# Minibinder interface with ribonuclease VapC

The starting design was a 64-residue minibinder modelled against a largely helical surface of ribonuclease VapC from the Terrabacteria group. All structures and binding outcomes here were computed, not measured.

Target sequence: MTYLFDTDRAADWLNGRADARQLVTRLLPTGIAISAVSYAEIVEGILGGRDPAREEEGFQTFLRAIPVLGIDAAIARRTGELRLDLRRRGLGVNHRALDLFVAATALEHGLTLVTRNTRHYRDVPGLTLYQDA

Starting binder: SKEELLADAAKRFPKSSPVYQFLLRLVEAKPGESVAPPKGVTDPATKEYMADFLARLVEVPRNQ

Predicted complex (target, then binder):
């Protein structure tokens, strides 16, 4: 297991976007996961979407190859540490509260975060961001 | 169909191979179950086949 997909990249794959499909081609053999935060956000999109039953089937098939990583006490503690560290450095935390749980999930599992929204994560110490060519 | 996807995979990979077994487990997986990809796959064509299989499996209608 090497990569953690953020909500945006997982959703892009589910919607059939070519760039996300190419990412999965490159990364799936090394191992891709999503966080519990991304699971919740994808479910919200499915239940609010046009065809929830069909979209849910697609999501459950996606999850057959891509596990969900839960938030345990270690990840929750890491999130608190990140929030305090960023606040002490004068950096914003409240606008990205859920993103910091995603970052903590990646850090605790030693994963590279795959996201389009890199500006929310560039100041997180120790976090590796996947660089698209 | 699921049967057609597996039949195509069997033309390409021996049924005893780690790649074929991964694809079979993807088809047979129960709700909430996830299947780890086989380790040590470096061949680009094989990587592409595995990812494309998952994408095609997502598009297969559920049989009632």
């Amino acid at each position: 297991m090497t990569y953690l997909f953020d909500t945006d990249r997982a959703a892009d794959w589910l919607n059939g976007r070519a760039d996300a499909r190419q990412l999965v081609t490159r990364l799936l053999p090394t191992g891709i996961a999503i966080s519990a935060v991304s699971y919740a956000e994808i479910v919200e999109g499915i239940l609010g979407g046009r065809d929830p039953a069909r979209e849910e089937e697609g999501f459950q098939t996606f999850l057959r190859a891509i596990p969900v990583l839960g938030i345990d006490a270690a990840i929750a503690r890491r999130t608190g540490e990140l929030r305090l560290d960023l606040r002490r450095r004068g950096l914003g935390v409240n606008h990205r509260a859920l993103d910091l749980f995603v970052a903590a999930t990646a850090l605790e599992h030693g994963l590279t975060l795959v996201t389009r929204n890199t500006r929310h994560y560039r100041d997180v110490p120790g976090l590796t961001l996947y660089q698209d060519a | 169909s699921k049967e057609e996807l597996l039949a195509d995979a069997a033309k390409r990979f021996p049924k005893s191979s780690p790649v074929y077994q991964f694809l079979l487990r993807l088809v047979e997986a129960k709700p909430g179950e996830s299947v780890a990809p086989p380790k040590g796959v470096t061949d680009p064509a094989t990587k592409e086949y595995m990812a494309d299989f998952l994408a095609r499996l997502v598009e297969v209608p559920r049989n009632q």

The binder's helix 3 lay across target W13, T25, P29 and T61. Helix 2 and the following loop met target R64, A65 and P67, with backbone hydrogen bonds to R64. Every mutation was made in the binder, on the current lead.

## Helix 3 at target P29

The first variant combined K47→I and M50→L in helix 3, where K47 rested on target P29 and M50 grazed target L28 and P29. This variant was predicted to bind the target worse. No reliable pose emerged, leaving the responsible mutation unclear.

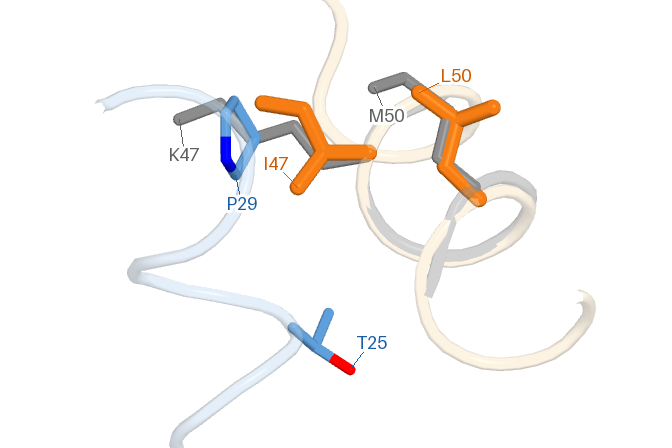
K47→I and M50→L near target T25 and P29, with old side chains gray, new ones orange and target residues blue. In every panel, a dashed line is a polar contact in that particular model; the text follows the consensus of the predictions, so the two can differ.

K47→M alone changed that same lysine against target P29. Here, predicted binding got better, and the variant became the current lead. M47 lay against both target R26 and P29. Elsewhere, binder V58 gained a backbone hydrogen bond to target R54, while binder E48 loosened from target T25. Methionine, flexible like lysine but uncharged, probably suited the proline ring and neighboring arginine better.

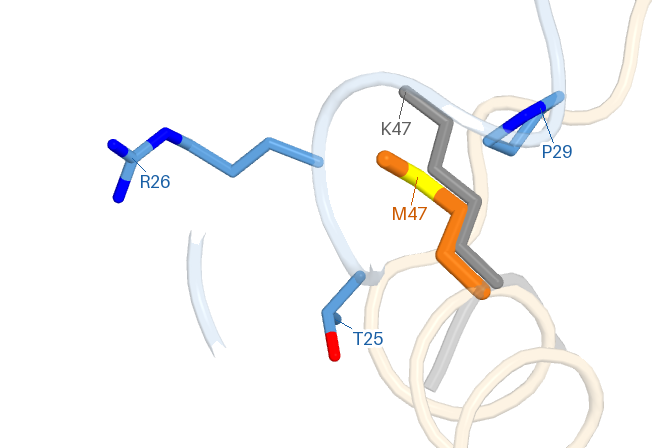
K47→M with target T25, R26 and P29.

## Helices 2 and 3 around target W13, T61 and R64

L26→R came with E48→N. In helix 2, L26 touched target R64 and A65 and made a backbone hydrogen bond to R64; E48 only brushed target T25. Predicted binding was far worse than that of the current lead, with no dependable pose. Placing an arginine beside target R64 may have caused repulsion.

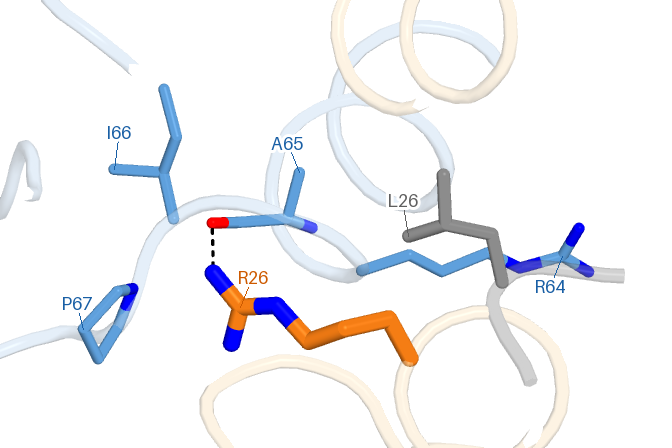
L26→R with target R64, A65, I66 and P67.

L57→K and R62→L altered the end of helix 3, where L57 leaned on target T61 and R62 skimmed target E57 and Q60. Computed binding with this pair worsened sharply, and the binder could not be placed with confidence. Adding charge at a nonpolar contact or removing it near a glutamate could each have contributed.

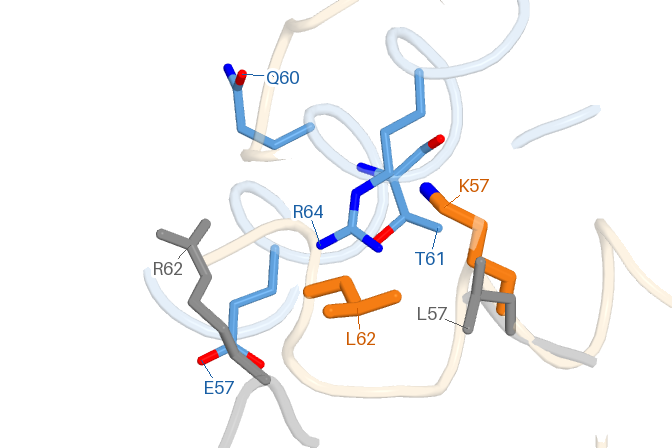
L57→K and R62→L laid onto the earlier pose, with target E57, Q60, T61 and R64.

L54→M and V58→F replaced helix 3 residues that both contacted target W13 and T61; L54 also reached target A65. This form was predicted to grip the target far less tightly and lacked a trustworthy pose. Both replacements were hydrophobic, suggesting that shape mattered as well.

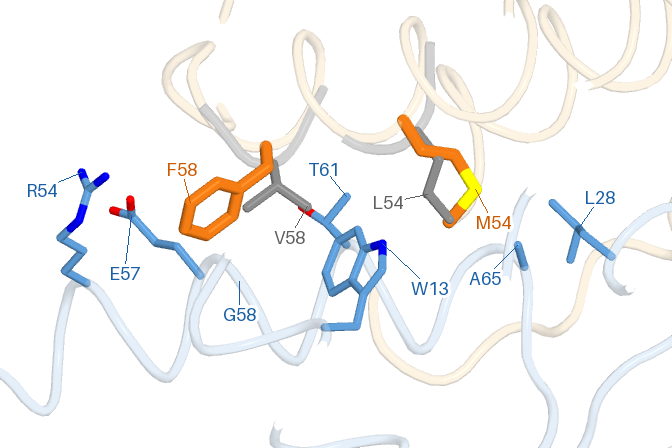
L54→M and V58→F with target W13, G58, T61 and A65.

L26→F and L54→A changed the leucine on target R64 and the leucine on target W13, both of which touched target A65. The variant was expected to bind far worse, and its placement was uncertain. Phenylalanine may have crowded one site, or alanine left a gap at the other.

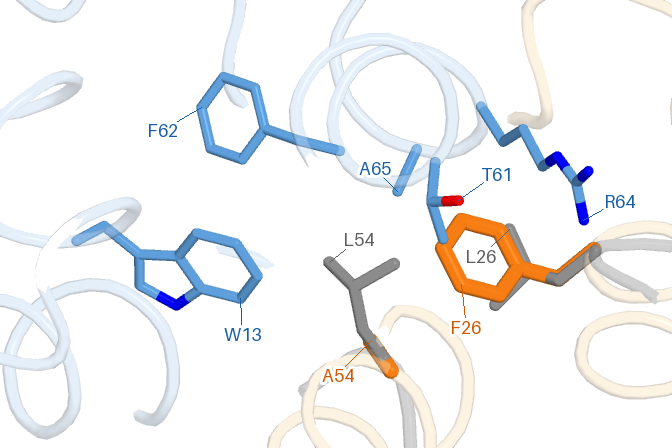
L26→F and L54→A laid onto the earlier pose, with target W13, T61, R64 and A65.

A29→R replaced a loop alanine against target R64, while V58→L enlarged the valine on target W13 and T61. When it came to this pair, predicted binding got much worse, with no convincing pose. Charge repulsion at target R64 was plausible, as was crowding at position 58, where the earlier phenylalanine was also larger than valine.

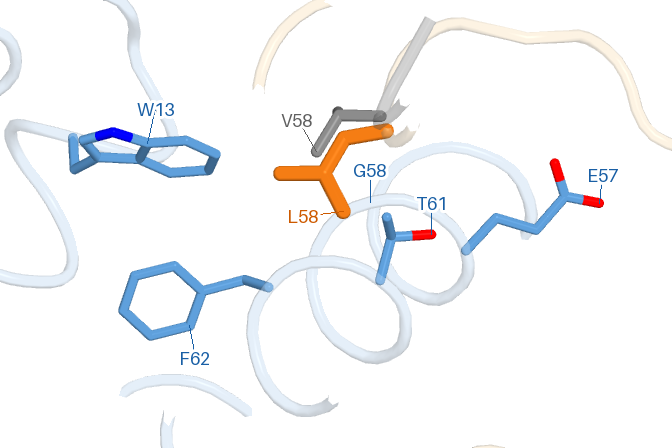
V58→L laid onto the earlier pose, with target W13, G58, T61 and F62.

L26→M and L54→K again changed the leucines against target R64 and W13. Modelled binding afterward was far below that of the current lead, and no pose was well supported. Burying a lysine among nonpolar groups was probably costly, though its effect was not isolated.

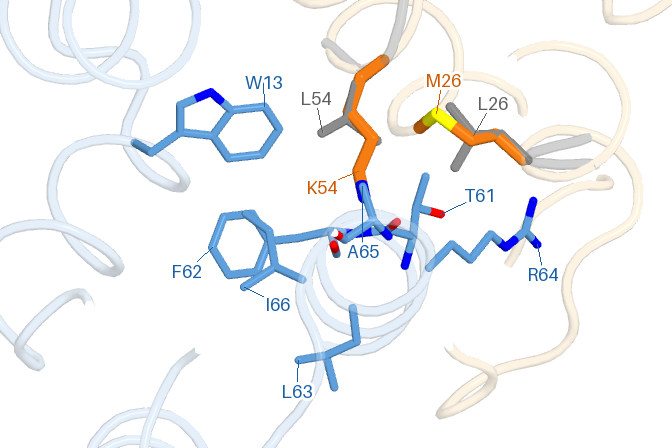
L26→M and L54→K laid onto the earlier pose, with target W13, T61, R64 and A65.

## Contacts near target T25, T61 and P67

E48→L alone changed the helix 3 glutamate that lightly touched target T25. Predicted binding with it worsened greatly, and the pose became unreliable. So faint a contact did not explain the loss. Since the earlier asparagine also removed the charge, the glutamate may have supported the binder's fold or complemented nearby target arginines.

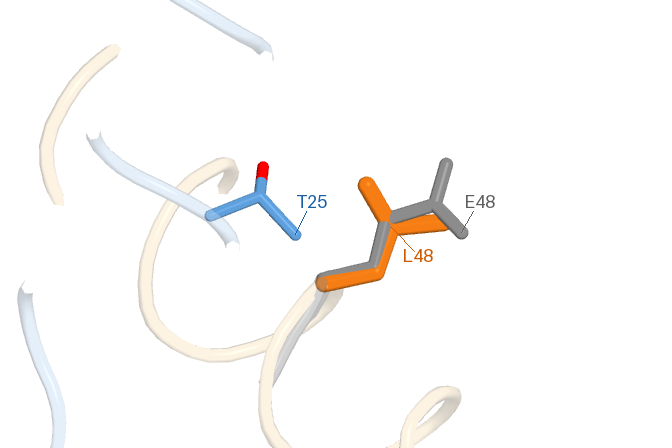
E48→L with target T25.

L26→I and L57→F replaced the leucines on target R64 and A65 and on target T61, respectively. This form was predicted to hold the target much less tightly, without a settled pose. Isoleucine's branching close to the backbone or phenylalanine's bulk might have disturbed the fit.

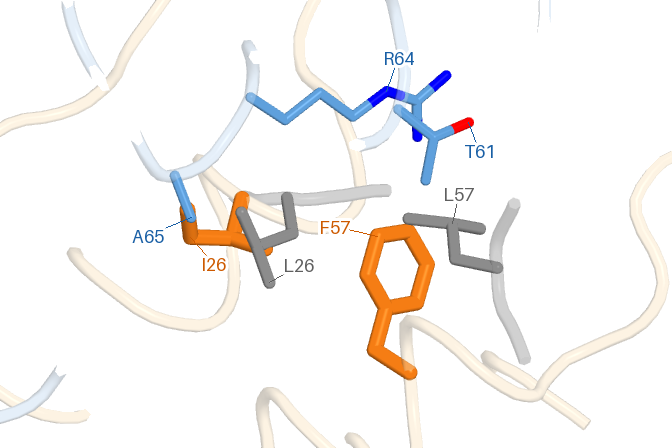
L26→I and L57→F with target T61, R64 and A65.

A29→K and S34→L both fell in the loop. A29 met target R64, while S34 touched target P67 and hydrogen-bonded to the backbone of target L63. The variant was predicted to bind far worse and gave no credible pose. Like arginine before it, lysine put positive charge near target R64, and leucine lacked serine's hydroxyl; either could have hurt.

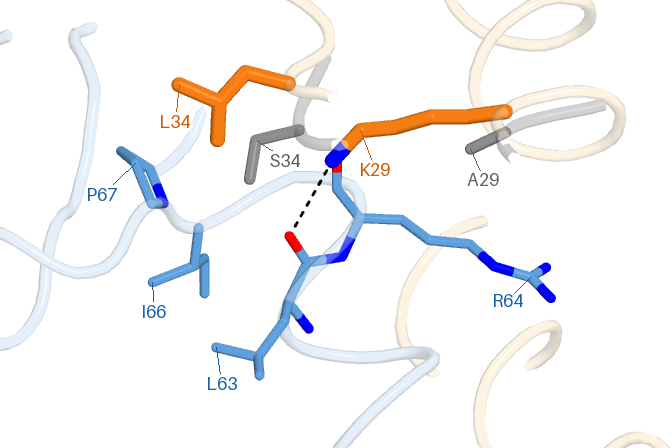
A29→K and S34→L with target L63, R64, I66 and P67.

A51→V and L54→F enlarged the helix 3 residues against target V24 and T25 and against target W13, T61 and A65. For this combination, computed binding got far worse, leaving the pose unresolved. The extra bulk may have held the helix away from the target.

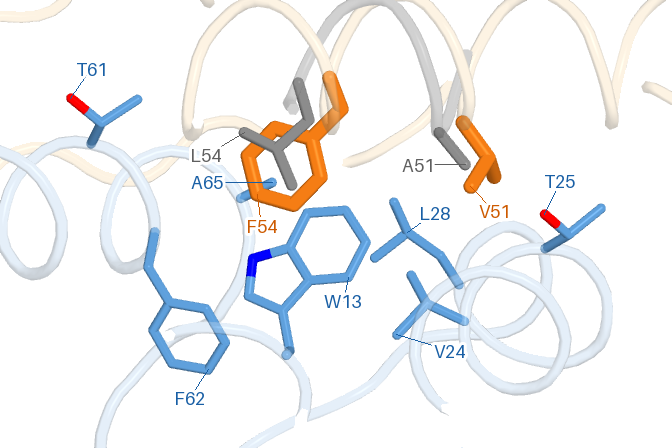
A51→V and L54→F with target W13, V24, T25, T61 and A65.

P37→S changed a loop proline resting on target P29, and E48→S shortened the glutamate at the edge of target T25. Expected binding was much poorer than that of the current lead, with no secure pose. The loop may have lost rigidity, but losing E48 had already proved unfavorable in the leucine variant.

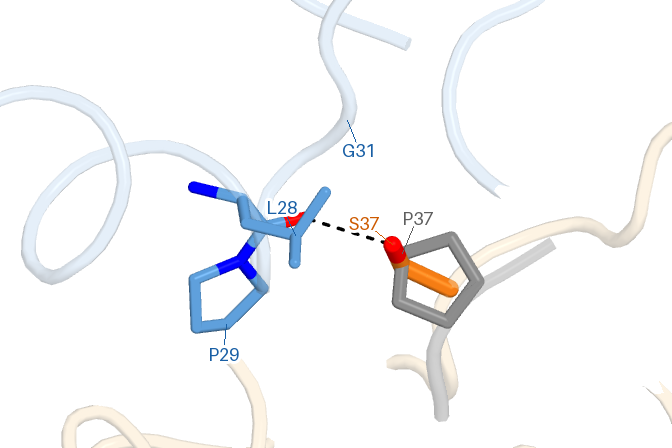
P37→S with target L28, P29 and G31.

## The loop and the ends of the binder

P31→R replaced a loop proline with no steady target contact, and A51→S changed the alanine against target V24 and T25. Predicted binding with these mutations improved, and both joined M47 in the current lead. R31 formed a salt bridge with target E56 and lay against target Q60. S51 hydrogen-bonded to target T25, including its backbone. Arginine likely suited the acidic patch, and serine added a hydroxyl with little bulk, though their contributions were not separated.

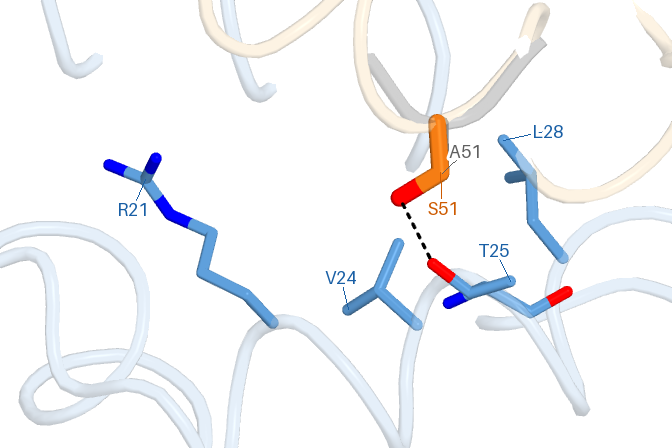
A51→S with target R21, V24, T25 and L28.

S34→K and V35→I altered the loop where S34 touched target P67 and V35 made a backbone-to-backbone hydrogen bond with target R64. This form was predicted to grip the target far less tightly. Yet both interactions persisted, and binder A55 gained contact with target W13, so the contacts did not account for the result.

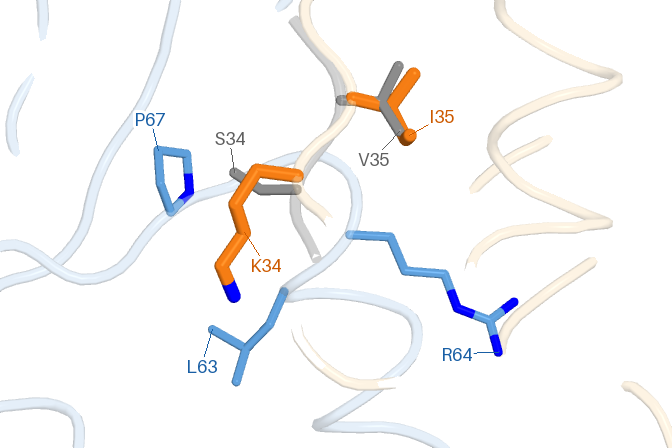
S34→K and V35→I with target L63, R64 and P67.

K2→D changed a helix 1 lysine close to the like charge of target R64, and P61→N replaced a helix 3 proline without steady target contact. The variant was predicted to bind far better and became the current lead. D2 made no steady contact, while N61 hydrogen-bonded to target T61. Binder M47, A55 and V58 gained contacts with target T25, W13 and F62, respectively, and binder L54 left target T61. Relieved repulsion, the new hydrogen bond or a more regular helix end could explain the gain.

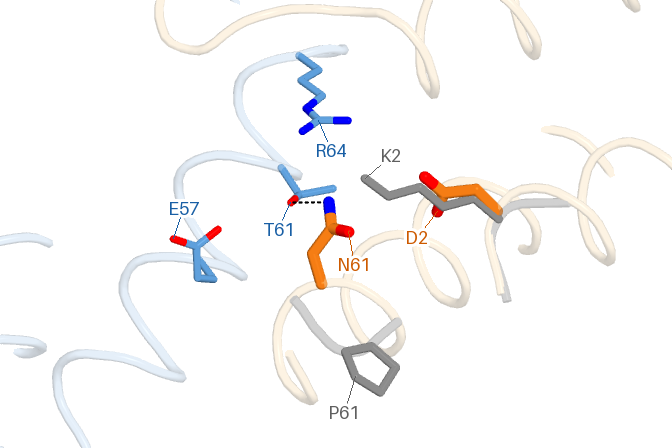
K2→D and P61→N, with the old binder laid onto the new pose beside target E57, T61 and R64.

## The complete interface

The best design carried K2→D, P31→R, K47→M, A51→S and P61→N. It had a confidently modelled interface and was predicted to bind far better than the starting design.

Final binder: SDEELLADAAKRFPKSSPVYQFLLRLVEAKRGESVAPPKGVTDPATMEYMSDFLARLVEVNRNQ

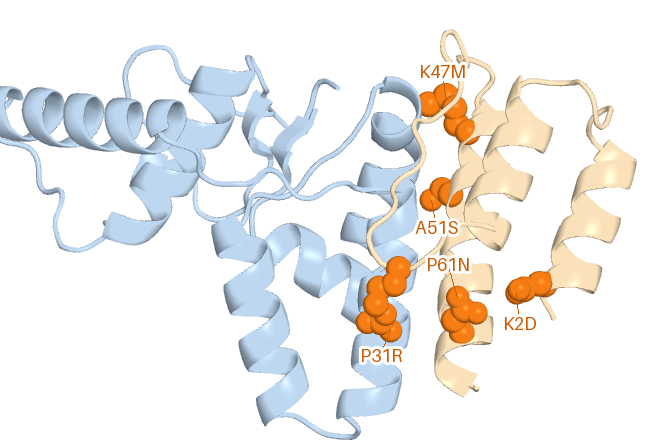
The final complex, with the target pale blue, the binder pale orange and side chains changed from the start as orange spheres.

The predictions favored an aliphatic core: binder L54 and V58 against target W13 and F62, L57 on target T61, and L26 on target R64 and A65. Every variant changing these residues fared far worse, although each carried two mutations. The binder's backbone also held target R64 through hydrogen bonds, with small A29 and S34 and the proline at 37 lining the loop.

Around that core, the models favored flexible, nonpolar methionine at binder position 47, a small hydroxyl at 51 for target T25, asparagine at 61 for target T61, and arginine at 31 for target E56 and E57. Apart from methionine, these arrived in pairs and shared the credit. The predictions argued against positive charge near target R64, added bulk or charge in the core, and replacing binder E48, however slight its contact appeared.